# Substitutions in a nanobody against an archaeal GON domain-containing protein

The target is a GON domain-containing protein from a Thermoprotei archaeon, and the binder is a nanobody, numbered sequentially rather than by an antibody scheme. All structures and binding effects here, however plausible, are computed rather than measured.

Target sequence: MTLENQDDKLAGVCGLYCGNCIIYRIYHDNFTKAAEVLAKAFGIASEEIKCYGCRSSDSKSWSKDCYFKKCAEKRGIDFCYKCEKYPCPQLLEFANAAEHRKVIFENNQRIREVGLRKWLEEQDKKWRCPVCKGKVSFYNVRCPHCGNTLKI

Starting design: DVQLVESGGGLVNPGGSLRLSCAASGRTFSVFVYGWFRQAPGKEREFVVAIFRNGFTLDAVSLEGRFTISRDNAKNTVYLQINSLRPEDTAVYYCASANHFGGYFDDYERMFQYWGQGTLVTVSS

Folding the sequences together gives this model.
């Protein structure tokens, strides 16, 4: 079964990969202590640290108010790169606002080149600890499962 | 990148108080969390306290609230107030920072990206 590696919900409309998102990892890997600390660090309730992926319509998911989800839905497209205005000013501003977002354009280019399913396989392999193979987030300095220093 | 320089260590009497300073420089606007750690002779480095960008503080339960972190945003300086000093508080104290929430480790050390060189606090009898 390759559902985890082939789940289209892990590919964000904007080109982000949900599998390496710290919110997604904390929620799905059940790091409840981290969720409590992060919620306080953001000034929000702990139950807001949950995410079902970018493609979820659940009103409680972290992605519920994403501009790009709503924009893509309005335009009838499933990825920002399919928009005639791509890369639009809103996406450029969004990509430059955080380090983990700067790969958006590289990701979208790769998805175009190899297709969604192959790209998801590549991302799943890339965002794993080289020692224990546990799933890691973009901002992890060390593997949260085994402590190995990450070089990604 | 962020550079951190601790100061304020020295010799103090039991029961006394001491304030350590951590001067931050570089891309300090990017810092998400500052923390203090300590390493006593022959022991592993341990988490003391942290302060997040929004002012939330997190402290090690085992230290019984004797350690308080604060910051002065205008001076890019973080402080550690140590009260009711005990001989077991003798350690090298390290300032650390991270630009993101990078981990969820019990010891918190693995969350931090940048480290100072440390300042020695000696509590005599």
């Amino acid at each position: 079964m390759t559902l985890e590696n082939q789940d289209d919900k892990l590919a964000g409309v904007c080109g982000l990969y949900c599998g390496n998102c710290i919110i997604y990892r904390i929620y799905h890997d059940n790091f409840t202590k981290a969720a409590e600390v992060l919620a306080k660090a953001f000034g929000i309730a702990s139950e807001e640290i949950k995410c079902y992926g970018c493609r979820s319509s659940d009103s409680k998911s972290w992605s519920k108010d994403c501009y790009f989800k709503k924009c893509a839905e309005k335009r009838g497209i499933d990825f920002c790169y399919k928009c005639e205005k791509y890369p639009c000013p809103q996406l450029l501003e969004f990509a430059n606002a955080a380090e983990h977002r700067k790969v958006i354009f590289e990701n979208n280019q790769r998805i175009r080149e190899v297709g969604l399913r192959k790209w998801l396989e590549e991302q799943d392999k890339k965002w794993r600890c080289p020692v224990c193979k546990g799933k890691v987030s973009f901002y992890n300095v060390r593997c949260p499962h085994c402590g190995n220093t990450l070089k990604i | 990148d962020v550079q951190l320089v601790e100061s304020g260590g020295g010799l103090v009497n039991p029961g006394g108080s001491l304030r350590l300073s951590c001067a931050a420089s570089g891309r300090t606007f990017s810092v998400f969390v500052y923390g203090w750690f300590r390493q006593a002779p022959g022991k592993e480095r341990e988490f003391v306290v942290a302060i997040f960008r929004n002012g939330f503080t997190l402290d090690a339960v085992s230290l019984e609230g004797r350690f308080t972190i604060s910051r002065d945003n205008a001076k890019n300086t973080v402080y550690l107030q140590i009260n009711s000093l005990r001989p077991e508080d003798t350690a090298v104290y390290y300032c650390a920072s991270a630009n993101h929430f990078g981990g969820y480790f019990d010891d918190y050390e693995r969350m931090f990206q940048y480290w100072g060189q440390g300042t020695l606090v000696t509590v005599s009898s």

In the starting design, the binder's CDR1 and CDR2 loops lie against a target helix carrying Val37, Lys40, Ala41 and Phe42. CDR3 covers a hydrophobic patch around target Ile26 and Ala34 and reaches the target loop from Tyr139 to Pro144. Each step alters the binder of the best design so far and is compared with that design.

1. H100F changes a CDR3 histidine that rests on target Tyr139. When binding is evaluated, the substitution is predicted neither to help nor to hurt, and it is not kept. In a shifted pose, Phe100 retains Tyr139 and adds target Phe42, Ala98 and His100, but binder Phe52 leaves target Val37 and binder Phe101 leaves target Ile26. The gains and losses may cancel.

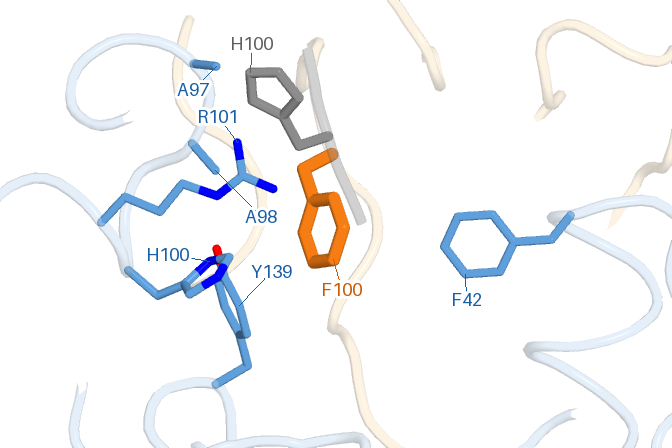
H100F near target Phe42, Ala98 and Tyr139, with the old side chain gray, the new one orange and target residues blue. The close-ups each come from a single predicted structure, whose polar contacts are dashed; the text counts only contacts that most of the models share.

2. F32L+N54W+H100M replaces the CDR1 ring on target Ala41 and Phe42, the CDR2 asparagine that hydrogen-bonds to the backbone of target Lys40 and Ala41, and the histidine on target Tyr139. Predicted binding is far worse than that of the best design so far. No reliable pose emerges. Tryptophan may be unable to reproduce the asparagine's bonds, but the three effects cannot be separated.

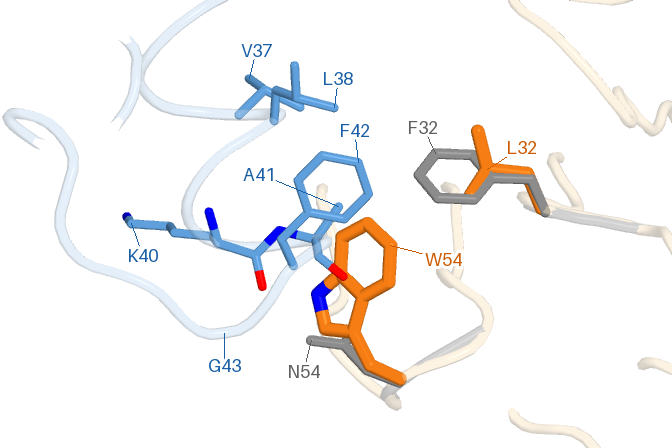
N54W and F32L near target Lys40, Ala41 and Phe42.

3. Y108V removes a CDR3 tyrosine that hydrogen-bonds to target Lys33. The result is a worse predicted binder. Val108 makes no lasting contact, probably because it is short and has no polar group to offer the lysine.

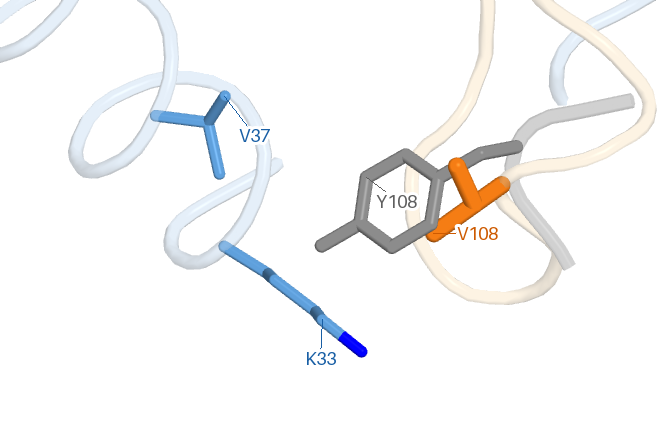
Y108V near target Lys33 and Val37.

4. L58F+G102N+Y104F alters the CDR2 leucine on target Val37, the CDR3 glycine whose backbone bonds to target Asn140, and the CDR3 tyrosine on target Ile26, Phe31, Ala34 and Pro144. The modelled association is far weaker in this variant. Its placement is uncertain, so no contacts explain the loss.

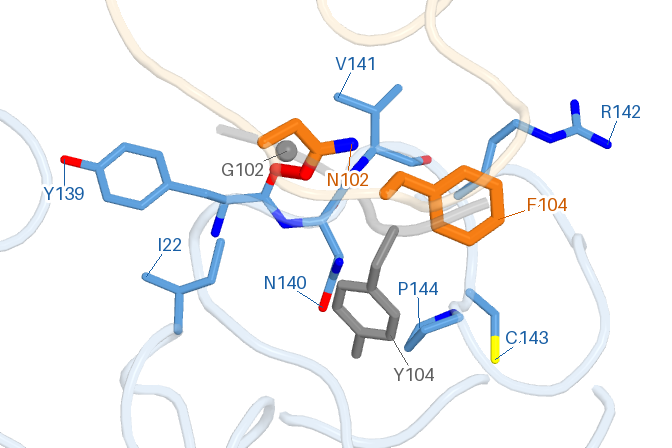
Y104F and G102N near target Ile22, Asn140 and Pro144.

5. Y104H changes only that tyrosine, with its contacts to target Ile26, Phe31, Ala34 and Pro144. The substitution decreases predicted affinity. His104 touches Pro144 and bonds to its backbone but gives up the rest of the patch, and binder Gly102 and Tyr108 lose their hydrogen bonds. A smaller, more polar ring seems to cover this greasy surface poorly.

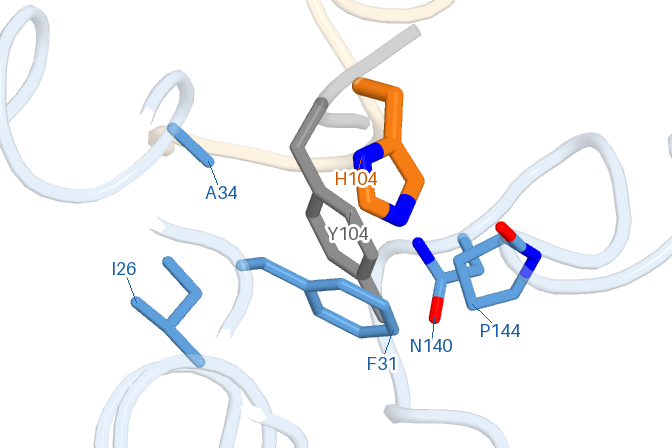
Y104H near target Ile26, Phe31, Ala34 and Pro144.

6. G102L adds a side chain where the binder's backbone bonds to target Asn140. Evaluation predicts that this helps binding, and the variant becomes the best design so far. Leu102 keeps the bond and lies against target Tyr139 and Val141, while binder Tyr104 trades target Phe31 and Pro144 for Lys33 and Val37. Burying more nonpolar surface probably supplies the gain.

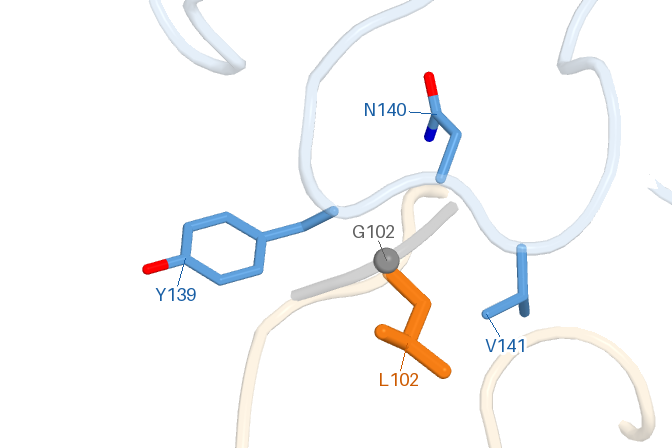
G102L near target Tyr139, Asn140 and Val141.

7. H100F+F105Y+Q113M changes three CDR3 residues: the histidine on target Tyr139, a phenylalanine on target Arg142, Cys143 and Pro144, and a glutamine with no consistent contact. Computed binding is far worse than for the Leu102 design. The pose moves, Phe100 only grazes target Ala98 and Arg101, Tyr105 just brushes target Lys33, and Met113 finds no stable partner. Weakened packing on the target loop is a plausible cause.

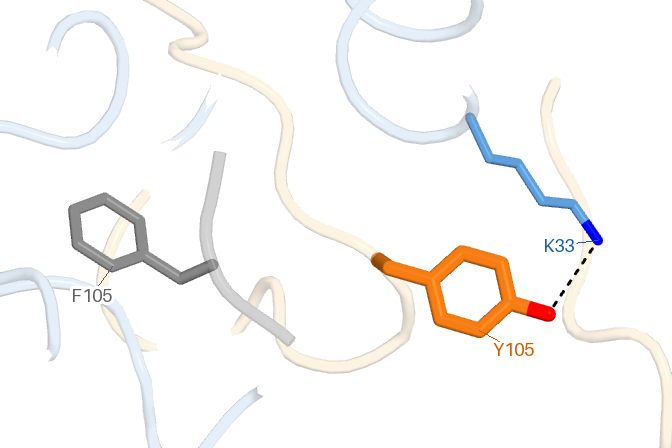
F105Y near target Lys33.

8. F32L+L102G+Q113M shrinks the ring now on target Ala41, removes the leucine on target Tyr139 and Val141, and replaces the unengaged glutamine. This yields a better predicted binder, and all three substitutions are carried forward. Leu32 meets target Phe42, Gly102 skims target Ile22 and Leu38, and Met113 lightly touches target Ala97. The binder resettles, bringing its Phe56 onto target Ala41, its Leu58 onto Val37 and its Tyr104 onto Ile22. The new fit may matter more than any single side chain.

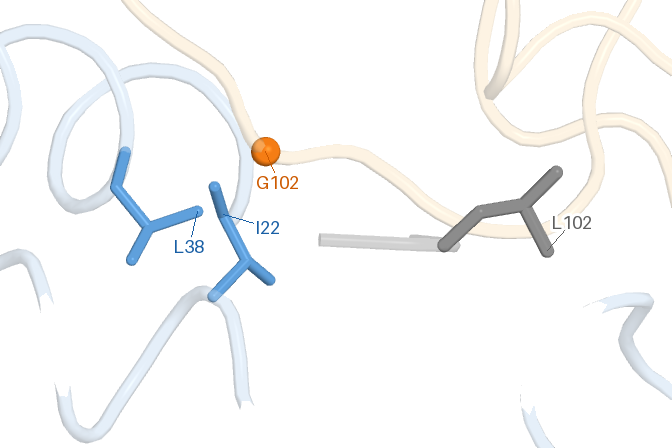
L102G near target Ile22 and Leu38.

9. F56H+G102N+D106E alters the CDR2 ring on target Lys40 and Ala41, the glycine near target Ile22 and Leu38, and a CDR3 aspartate that grazes target Arg142. The variant's hold on the target is predicted to be far weaker. No dependable complex forms in the model. More polar residues at 56 and 102 may suit their largely nonpolar surroundings poorly.

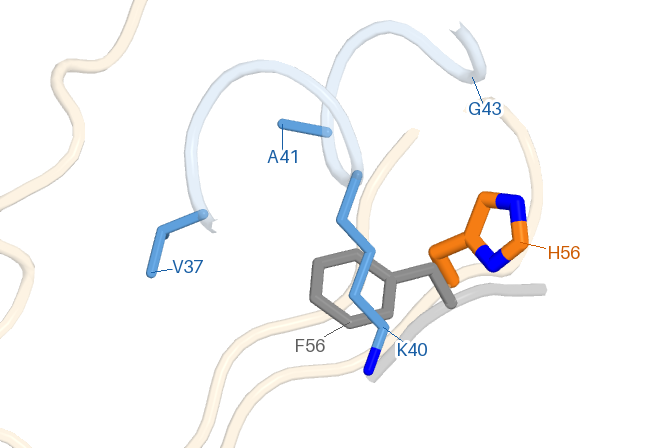
F56H near target Val37, Lys40 and Ala41.

10. D107G removes a CDR3 aspartate that lies against target Asn140 and Val141 and bonds to the backbone of Val141 and Arg142. Expected affinity drops sharply. The binder no longer has a well-defined position. Glycine lacks a carboxylate to accept backbone hydrogen bonds and may also loosen CDR3, suggesting that Asp107 is an anchor.

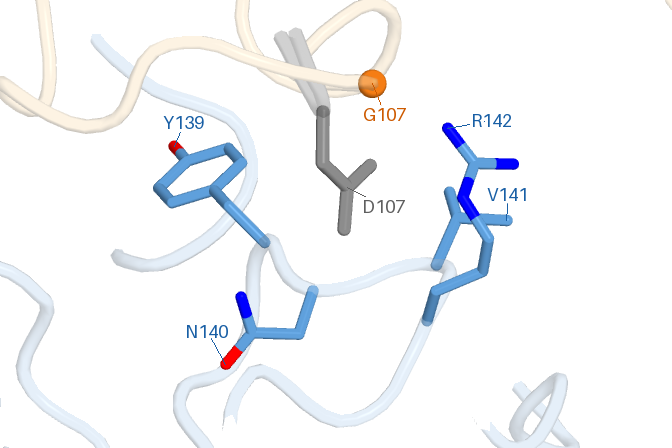
D107G near target Asn140, Val141 and Arg142.

11. Y104L replaces the tyrosine that now spans target Ile22, Ile26, Phe31, Asn140 and Pro144. On evaluation, it hurts predicted binding severely. No convincing pose remains. Taken with Y104H, this suggests that neither greasiness nor a small ring suffices, and that the site needs a broad aromatic side chain.

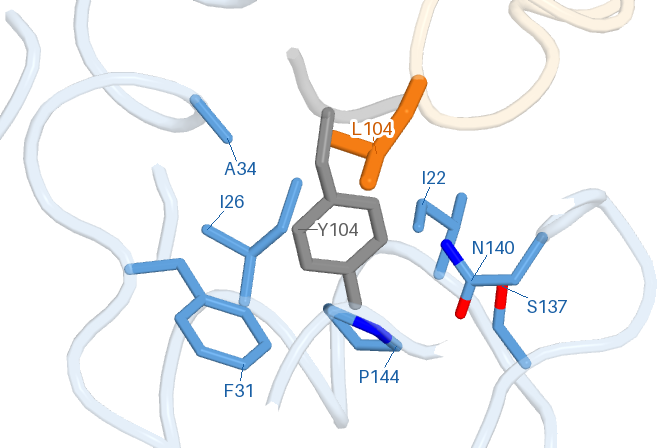
Y104L near target Ile22, Ile26, Phe31 and Pro144.

12. L32F+Y104F+R110H changes the leucine on target Phe42, the same tyrosine, and a CDR3 arginine that bonds to the backbone of target Phe138 and lies along Phe138, Tyr139 and Val141. Modelled binding falls far below that of the best design so far. In a shifted pose, Phe32 touches target Ala41 and Phe42, and Phe104 keeps the tyrosine's partners. His110, however, reaches only target Arg142, and binder Asp107 loses its bond to target Val141. A looser grip on this loop may be responsible.

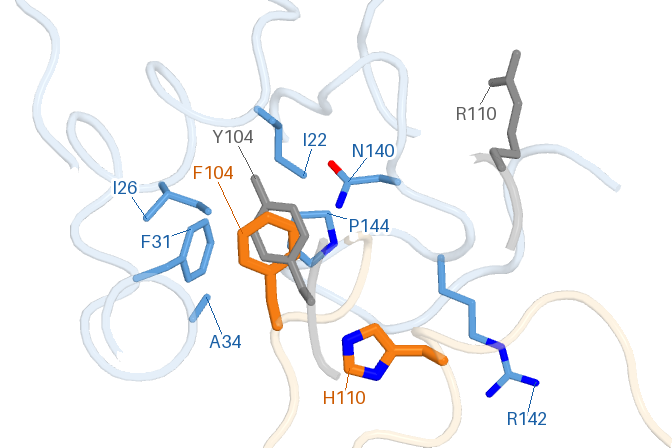
Y104F and R110H near target Ile26, Phe31, Asn140 and Arg142.

13. F52M+F56Y+F105W replaces the CDR2 rings on target Ala41 and on Lys40 and Ala41, respectively, plus the CDR3 ring that now only brushes target Pro144. The outcome is a far worse predicted binder. Although the substitutions look conservative, the binder cannot be placed with confidence, and the cause stays unresolved.

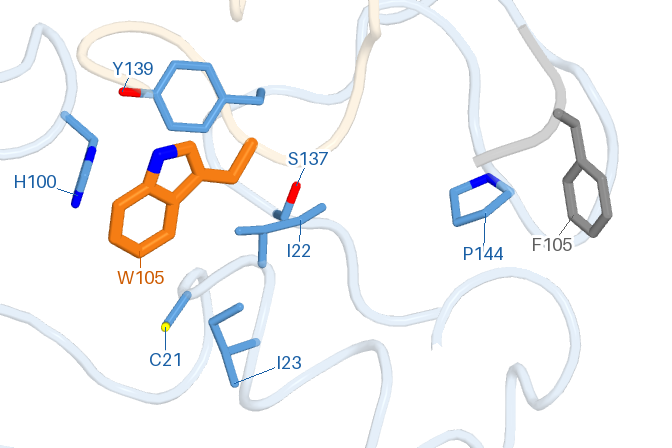
F105W near target Ile22, Tyr139 and Pro144.

14. F56P+L58Y+R110N alters the ring on target Lys40 and Ala41, the leucine on target Val37, and the arginine along target Phe138, Tyr139 and Val141. The computed interaction is far weaker in this variant. Its pose is unreliable. Proline could distort CDR2 and asparagine has less reach than arginine, but neither is tested alone.

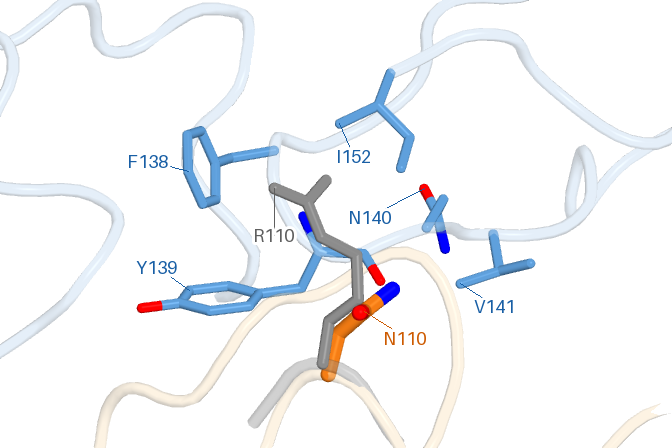
R110N near target Phe138, Tyr139 and Val141.

15. F52I+F101Q+F105V removes the rings that touch target Ala41, Val37 and, faintly, Pro144, respectively. The change greatly decreases predicted affinity. No clear binding arrangement survives, perhaps because so much aromatic surface disappears at once and a polar glutamine faces a hydrophobic helix.

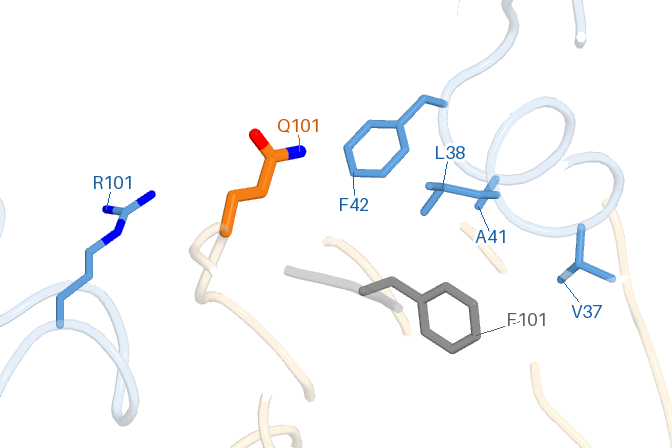
F101Q near target Val37, Leu38 and Ala41.

16. N54Y+H100E+G102W changes the asparagine bonded to the backbone of target Lys40 and Ala41, the histidine now on target Ala98, and the glycine near target Ile22 and Leu38. Evaluation predicts a large loss of binding. The model settles on no trustworthy pose. Lost hydrogen bonds, a buried charge or crowding could each contribute.

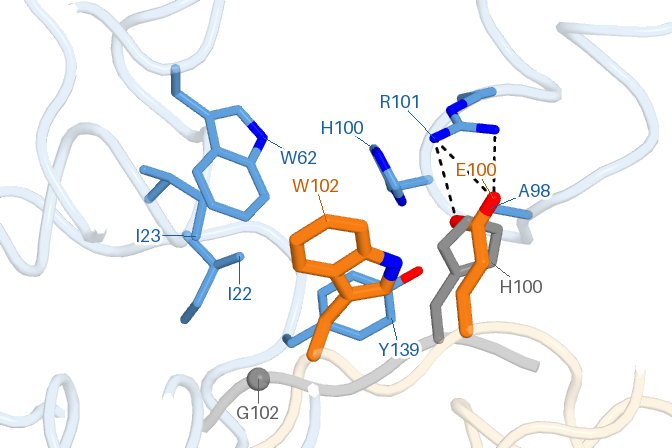
G102W and H100E near target Ile22, Ala98 and Tyr139.

17. L58I+D107S+M111F replaces the leucine on target Val37, the aspartate bonded to the backbone of target Val141 and Arg142, and a CDR3 methionine on target Tyr139. Predicted binding is far worse than that of the best design so far. Ile58 loses steady contact, Phe111 stays on Tyr139, and Ser107 touches Val141 but bonds to the backbone of Tyr139 instead. Losing the aspartate's bonds would fit the D107G result, though the other substitutions may share responsibility.

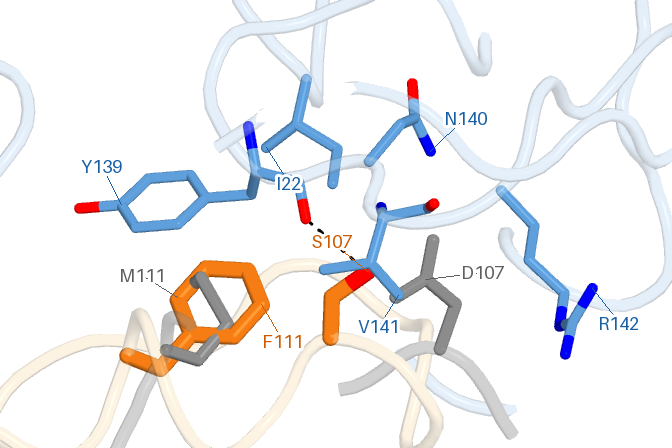
D107S and M111F near target Tyr139, Val141 and Arg142.

The best design overall comes from step 8 and is predicted to bind far better than the start. Because position 102 returns to glycine, it differs from the start only by F32L+Q113M. Its confidently modelled interface also includes a salt bridge from binder framework residue Glu44 to target Arg142.

Final design: DVQLVESGGGLVNPGGSLRLSCAASGRTFSVLVYGWFRQAPGKEREFVVAIFRNGFTLDAVSLEGRFTISRDNAKNTVYLQINSLRPEDTAVYYCASANHFGGYFDDYERMFMYWGQGTLVTVSS

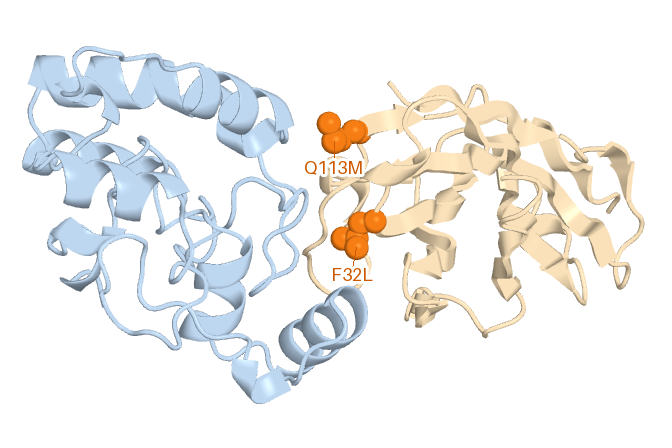
The final complex, with the target pale blue, the binder pale orange and the side chains that differ from the start as orange spheres.

The predictions favor a binder that holds three parts of this target. On the patch around target Ile22, Ile26, Phe31 and Pro144, they favor a large aromatic residue, Tyr104. Along the target loop from Phe138 to Arg142, they favor side chains that bond to the backbone, namely Asp107 and the long Arg110, with Met111 on target Tyr139. On the helix from target Val37 to Phe42, they favor hydrophobic cover from Leu32, Phe52, Phe56, Leu58 and Phe101, plus backbone bonds from Asn54. Single substitutions support Tyr104, Asp107 and, in the starting pose, Tyr108; the other preferences rest on contacts and combined changes. Position 102 takes leucine or glycine depending on its context. The predictions advise against shrinking residue 104, stripping the polar groups from 107 or 108, and assuming that added contacts at one position improve the whole interface.